# Sequence edits in a minibinder against a WG repeat-containing protein

The starting design was a 64-residue minibinder with four strands and a helix, and the modelling could not place it reliably on its target, a WG repeat-containing protein from Bacteroidota. All structures and binding outcomes described here were computational estimates, and none was measured.

Target sequence: MKKLIFGIIITVLISACSSKKENYLIKYHEGEFDEIGVPSGYLNLKGDTIIPIGKYYYCYTDTIRNFGMVIEKGTGKIIGINNKAEHLFEVAKYDNGPDYVENELFRIIKNKLYGYANKDGEIIIEPKFKCAHPFFMGKAQVSDSCTTKTSNGRKMFLSNSWYYIDSKGNRTEK

Starting binder sequence: MIRERVFVLDDGLYIARVEEKRDDDGDFYYRVRIMDIETEEIREYVVTNPDDLTSDKLLALLEQ

The two are predicted to dock like this:
Amino acid sequence: MKKLIFGIIITVLISACSSKKENYLIKYHEGEFDEIGVPSGYLNLKGDTIIPIGKYYYCYTDTIRNFGMVIEKGTGKIIGINNKAEHLFEVAKYDNGPDYVENELFRIIKNKLYGYANKDGEIIIEPKFKCAHPFFMGKAQVSDSCTTKTSNGRKMFLSNSWYYIDSKGNRTEK
Amino acid sequence: MIRERVFVLDDGLYIARVEEKRDDDGDFYYRVRIMDIETEEIREYVVTNPDDLTSDKLLALLEQ
């Protein structure tokens, strides 16, 4: 029945187009680039202030379509927010910035446990690992029994019990 | 335009903003401003070698 297939396709296309532009947040700033992170906030497309200047130490994302990253004031944590300015999760650090996206996934943290989200800010693998490496070639190495040591601004995972997962979070062989 | 980078150092204790600049001769240098998150005090440094823009080297500026 071709009519049902057409209905599904049309519905999906209409929903995708209409929802994306109406909810975008556009970064705005006031003042000079003389301070730590330009004093920035976010407006919606109507020009309403959704995030006032000074709420965050720094705003990584210029246009928040579905997902953006900012530095939380008071803690210095990198956090993910959606286009309604709602807090989603902490973003893991890679070196000195937000985690590296590989295979459309990056590491997130909740309650000191690692999980993974996609570039739209959707949690794909719920936080449950004590340590987690970034994905590489479709696999990530994770551990349920692990300690973390930080030396000279670098985080090191120490564990004798690593295993691999695929991009859906299923345990796999290497 | 990518003329600046923001570093989160020492697991969130410091935020460093590194801004690429040109002097009057057209040579690049880097203005480094490091904020202590607890006090919000900002210290400013100049770095001329881009290879020194690493976590270890930026943290070491605070010990001068």
């Amino acid at each position: 029945m071709k009519k049902l297939i057409f209905g599904i396709i049309i519905t999906v296309l209409i929903s995708a187009c209409s929802s994306k532009k109406e909810n975008y947040l556009i970064k705005y700033h006031e003042g000079e680039f003389d301070e730590i992170g330009v004093p920035s906030g976010y407006l919606n497309l109507k020009g309403d202030t959704i995030i006032p200047i000074g709420k965050y130490y720094y705003c990584y994302t210029d246009t928040i379509r579905n997902f953006g990253m900012v530095i939380e004031k008071g803690t210095g944590k990198i956090i993910g927010i959606n286009n309604k300015a709602e807090h989603l999760f902490e973003v893991a650090k890679y070196d000195n910035g937000p985690d590296y996206v590989e295979n459309e996934l990056f590491r997130i943290i909740k309650n000191k446990l690692y999980g993974y989200a996609n570039k739209d800010g959707e949690i794909i693998i719920e936080p449950k690992f004590k340590c987690a490496h970034p994905f590489f070639m479709g696999k990530a190495q994770v551990s349920d029994s692990c300690t973390t040591k930080t030396s000279n601004g670098r985080k090191m995972f120490l564990s004798n019990s690593w295993y691999y997962i695929d991009s859906k979070g299923n345990r796999t062989e290497k | 335009m990518i003329r600046e980078r923001v570093f989160v150092l020492d697991d969130g204790l410091y935020i460093a903003r590194v801004e690429e600049k040109r002097d009057d001769d057209g040579d690049f240098y880097y203005r480094v401003r490091i904020m202590d998150i607890e006090t919000e005090e900002i210290r400013e440094y100049v770095v001329t070698n881009p290879d020194d823009l690493t976590s270890d080297k930026l943290l070491a500026l605070l010990e001068q």

## 1. R33→M

The first mutant, R33→M in binder strand 3, ranked about the same as the starting design. The edit removed a positive charge, but neither version settled into a dependable position on the target, so there were no contacts to compare. Arginine was retained.

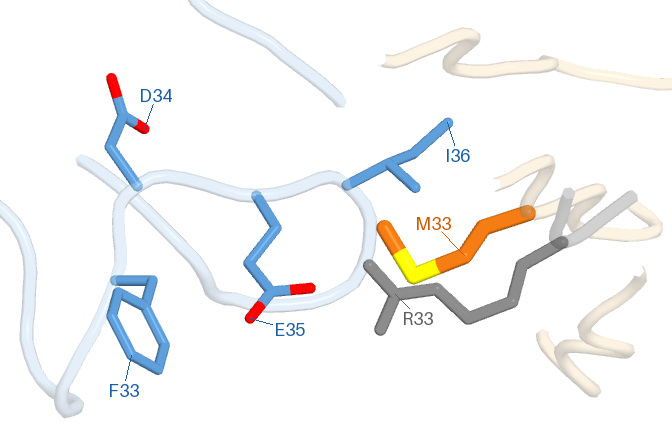
R33→M, with the old side chain in gray, the new one in orange and target residues F33, D34, E35 and I36 in blue. Each close-up shows one of several predicted models, with close polar atoms joined by dashes; the discussion ignores those that don't recur across predictions.

## 2. M35→I

Predicted binding was reduced by M35→I, also in strand 3. A flexible side chain gave way to a stiffer, branched one, but the binder's placement remained too uncertain to explain the loss.

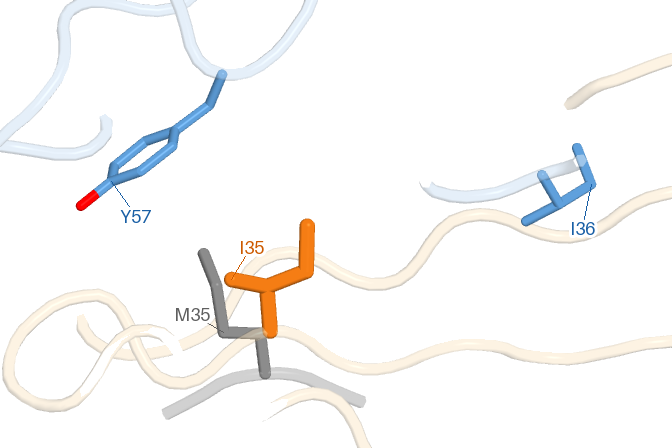
M35→I with target residues I36 and Y57.

## 3. L9→Q

In strand 1, L9→Q ranked lower than the starting design. The edit exchanged a hydrophobic side chain for a polar amide, and again no reliable interface emerged from which to infer a cause.

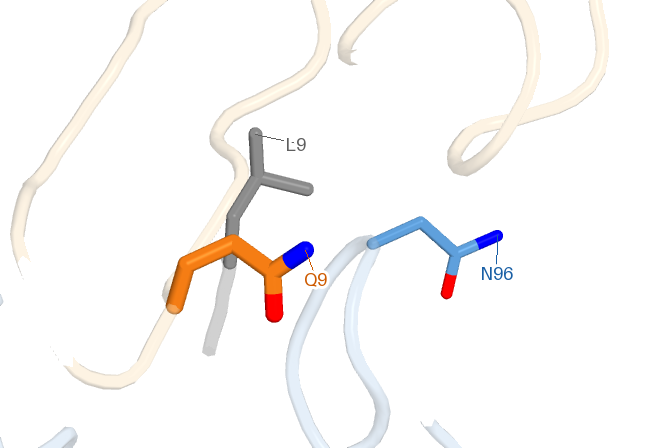
L9→Q with target residue N96.

## 4. M35→P and E40→I

Combining M35→P in strand 3 with E40→I in strand 4 decreased predicted affinity. Proline lacks a backbone amide hydrogen and may have disturbed the sheet, while isoleucine removed a charge. With the binding mode unresolved, neither edit could be singled out, and the starting design remained the best design so far.

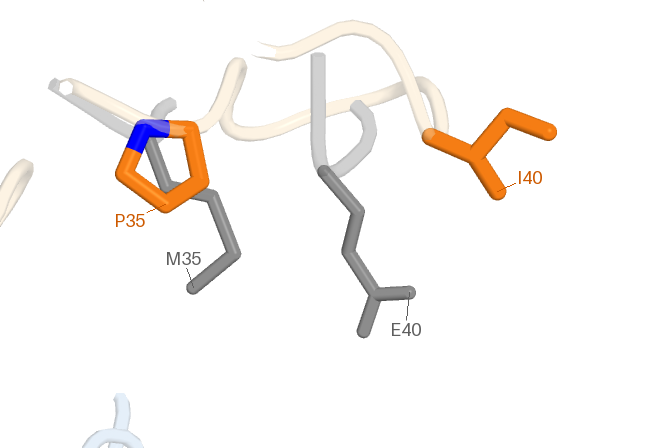
M35→P and E40→I, with the old binder laid onto the new pose and no target residue near enough to be drawn.

## 5. I37→V

The loop edit I37→V ranked better than the starting design and was carried forward. The binder now took up a defined position, with V37 resting against target T75 and G76. Valine is one carbon smaller than isoleucine, which may have let the loop fit more closely against this surface.

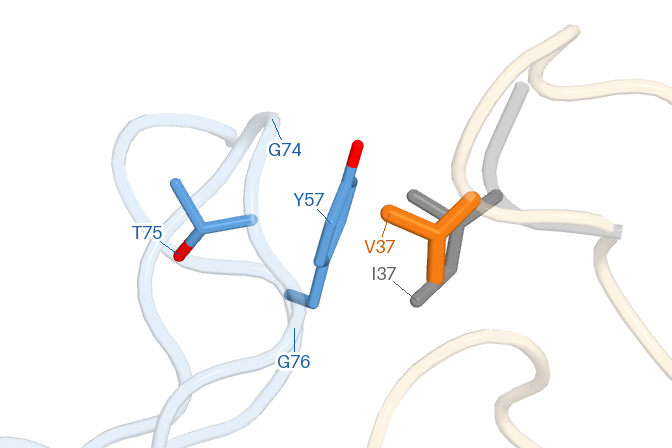
I37→V with target residues Y57, G74, T75 and G76.

## 6. E19→Q

Predicted affinity increased with E19→Q in strand 2, and this mutant became the best design so far. Binder E19 had lain close to target E35, another negative charge, whereas the neutral Q19 packed against target D34. Relief of that repulsion was a plausible reason for the gain. Elsewhere, binder V8 came into contact with target I71, and binder V37 with target G74.

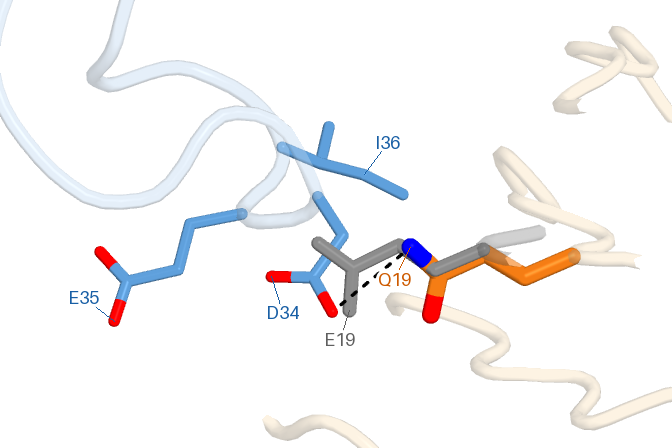
E19→Q with target residues D34, E35 and I36.

## 7. S55→A

The helix mutant S55→A was predicted to bind more weakly and was set aside. Serine had formed a hydrogen bond to target D95, which alanine, lacking the hydroxyl, could only rest against. That lost bond may have accounted for the decline, although binder V8 also left target I71 and binder E40 gained packing against target Y57.

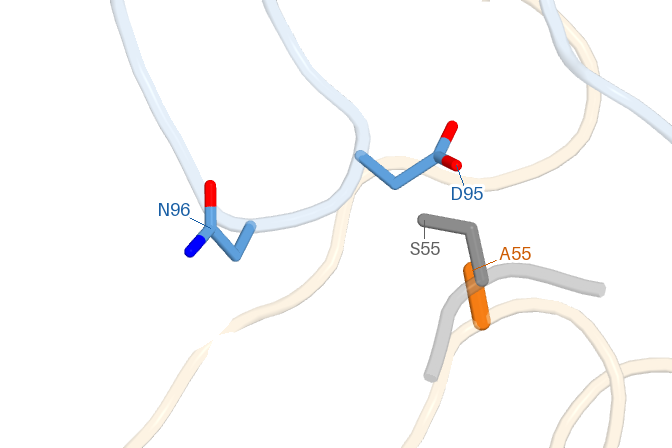
S55→A with target residues D95 and N96.

## 8. G12→N and M35→F

Together, G12→N in a loop and M35→F in strand 3 ranked far worse than the best design so far. G12 had only grazed target T75 and G76, while M35 had lain against target I36 and Y57. The mutant could no longer be placed with confidence. Added bulk at either site might have disrupted the fit, but this pairing did not separate the effects.

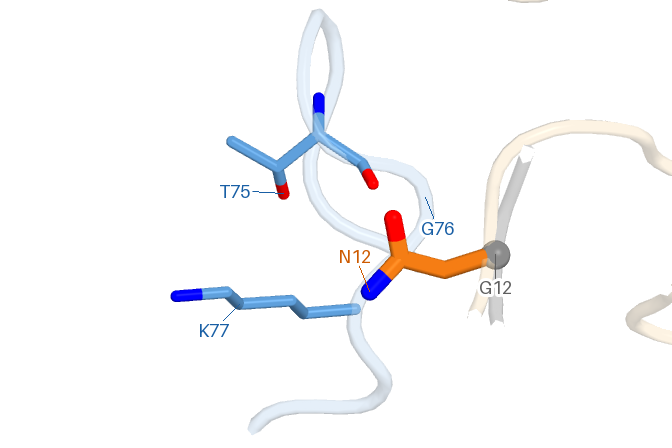
G12→N, with the mutant laid onto the earlier design's pose beside target residues T75, G76 and K77.

## 9. V6→I

Predicted binding was essentially unchanged by V6→I in strand 1, so valine stayed. Both side chains packed against target Y58, suggesting room for either small hydrophobic residue. Binder E40 gained packing against target Y57 and binder V8 lost target I71, the same shifts seen with S55→A, here without a net penalty.

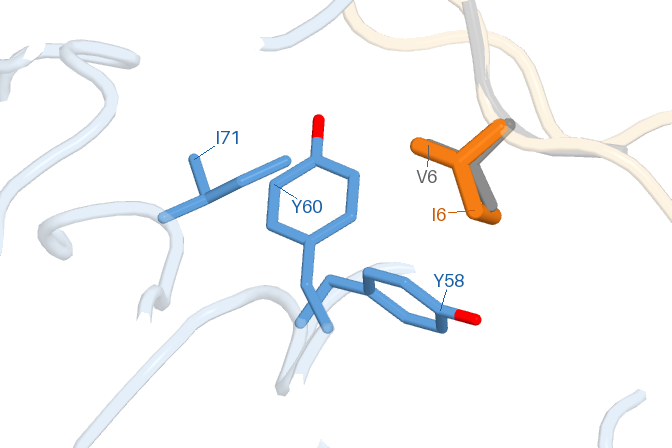
V6→I with target residues Y58, Y60 and I71.

## 10. G12→N

On its own, G12→N ranked worse than the best design so far. Where glycine had made only glancing contact, asparagine packed against target G76 and hydrogen-bonded to target K93. Binder E40 and S55 also gained packing against target Y57 and D95, respectively.

However, binder V8 lost its backbone-to-backbone hydrogen bond with target N96 and its contact with target I71, and binder V37 left target Y57. The new contacts apparently did not compensate for disturbing the existing ones. The milder decline also suggested that M35→F had contributed to the large loss in mutant 8.

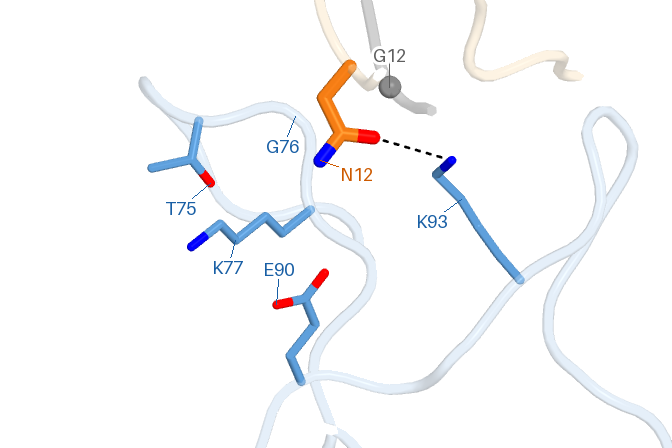
G12→N with target residues T75, G76, K77, E90 and K93.

## 11. V37→I

Restoring the original loop residue with V37→I reduced predicted binding, and valine was kept. Both residues touched target Y57, G74 and T75. Binder V8 lost target I71, but that had also happened with the neutral V6→I, so the contacts did not explain the preference for valine.

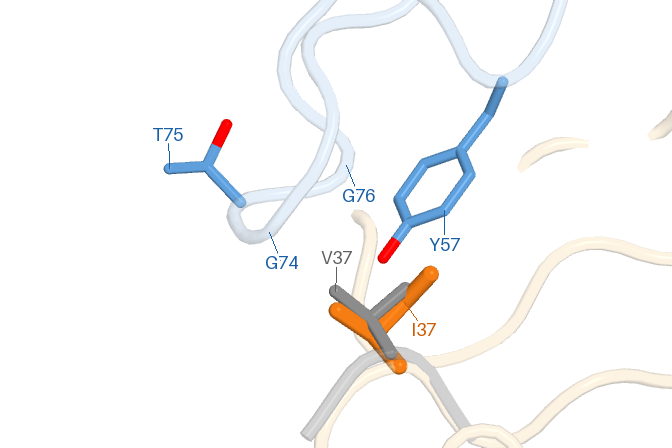
V37→I with target residues Y57, G74, T75 and G76.

## 12. F7→M and R17→F

The mutant carrying F7→M in strand 1 and R17→F in strand 2 ranked higher, and both edits were carried forward. M7 lay against target N96, as F7 had. R17 had hydrogen-bonded to the backbone of target F33 and E35 and packed against E35 and I36, whereas F17 met target G37 and Y58.

Binder E4 and V6 gained contact with target I36, and the backbone of binder V8 gained a hydrogen bond to target N96, while binder S55 lost its bond to target D95. An aromatic ring plausibly suited the largely nonpolar patch around target Y58, but neither edit was tested alone.

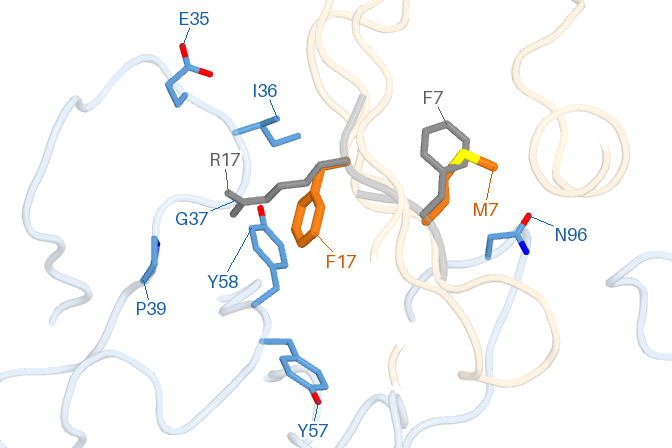
R17→F and F7→M with target residues E35, I36, G37, P39, Y57, Y58 and N96.

## 13. E4→K

With E4→K in strand 1, the binder was predicted to bind more tightly and became the best design so far. Lysine preserved the contact with target I36 and added a hydrogen bond to the backbone of target D34. The charge reversal probably helped as well, since this target loop carries the acidic D34 and E35.

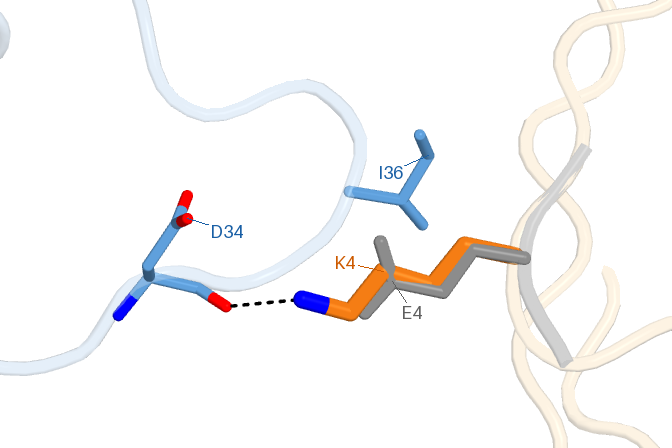
E4→K with target residues D34 and I36.

## 14. R5→Y and E40→G

Predicted affinity decreased sharply when R5→Y in strand 1 was paired with E40→G in strand 4. R5 had held target D95 through a salt bridge and a hydrogen bond to its backbone, whereas Y5 merely brushed target I36. E40 had hydrogen-bonded to and packed against target Y57, which G40 scarcely reached.

Binder V8 also lost target I78, though the backbone of binder V37 gained a hydrogen bond to target Y57. Removal of the polar anchors was a likely cause, with each edit's share unknown. Neither was kept.

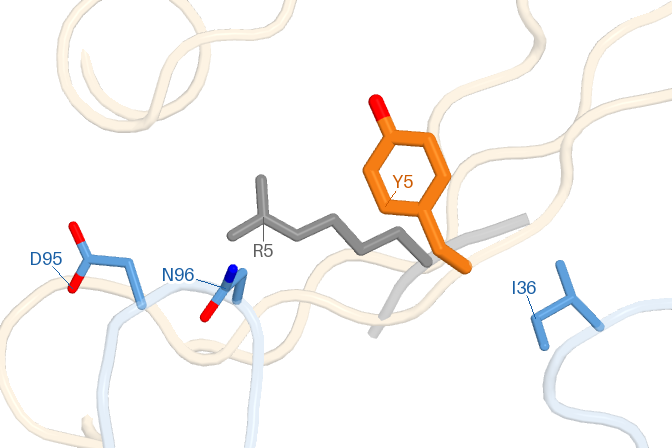
R5→Y with target residues I36, D95 and N96.

## 15. V37→N

The loop mutant V37→N ranked far lower than the best design so far. Asparagine still lay against target Y57 and bonded to it through its own backbone, but lost valine's contacts with target G74 and T75. Alongside the isoleucine results, this suggested a site suited to a small nonpolar side chain, where an amide would be costly to bury.

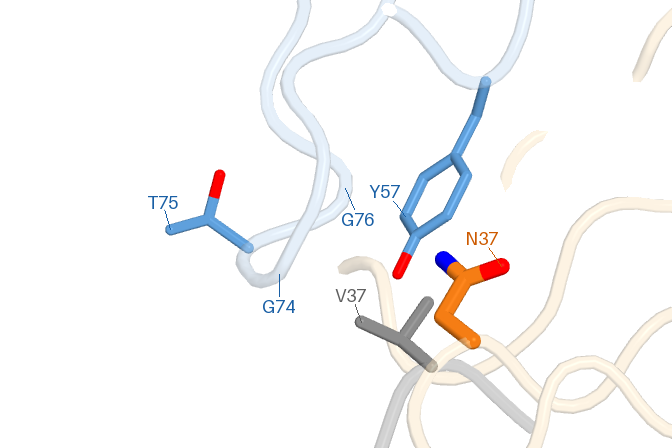
V37→N with target residues Y57, G74, T75 and G76.

## 16. G12→N and R31→N

Pairing the loop edit G12→N with R31→N in strand 3 reduced predicted binding, and neither was retained. In place of glycine's light contact, N12 packed against target G76 and K77 and hydrogen-bonded to target K93, while binder D11 lost its salt bridge to that lysine. R31 had formed a salt bridge with target E35, but N31 found no lasting partner.

Binder V37 also lost target Y57 and G74, and binder R33 gained a hydrogen bond to the backbone of target I36. Because G12→N had ranked worse alone, the effect of R31→N remained uncertain.

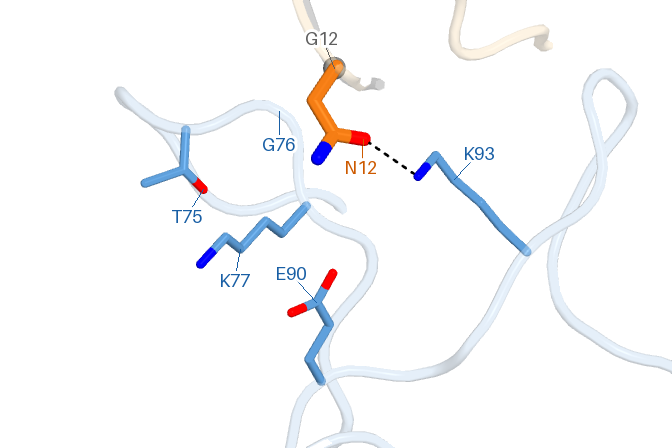
G12→N with target residues T75, G76, K77, E90 and K93.

## The final design and what the predictions favored

Mutant 13 was the best overall. It carried E4→K, F7→M, R17→F, E19→Q and I37→V, ranked far better than the start and had a confidently predicted interface.

Final binder sequence: MIRKRVMVLDDGLYIAFVQEKRDDDGDFYYRVRIMDVETEEIREYVVTNPDDLTSDKLLALLEQ

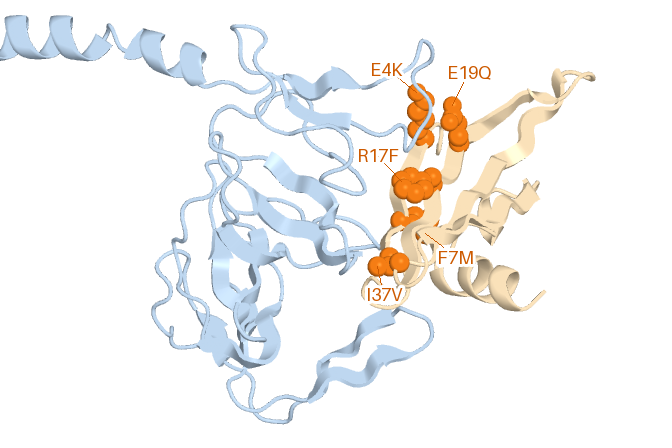
The final complex, with the target in pale blue, the binder in pale orange and side chains that differ from the start as orange spheres.

The predictions favored positive or neutral binder residues facing the target's acidic D34–E35 loop. Binder K21, R31 and R33 formed salt bridges with target E35, while binder K4 and Q19 hydrogen-bonded to the nearby target backbone. Complementary charges also joined binder R5 to target D95, and binder D11 to target K93 and K155. Several of these roles rested on the modelled structure rather than on isolated edits.

Nonpolar side chains were favored against target I36, Y57, Y58 and I71, a surface covered by binder V6, I15, F17 and M35, with binder E40 adding a hydrogen bond to Y57. Binder M7 and the V8 backbone engaged target N96. At binder position 37, facing target Y57, G74 and T75, valine ranked above isoleucine and far above asparagine.

The predictions argued against acidic residues at binder positions 4 and 19, replacing G12 with asparagine, and removing R5 and E40 together. Every mutant that replaced M35 also ranked lower, though only M35→I did so as a single edit. New hydrogen bonds did not reliably improve predicted binding when established contacts were lost in exchange.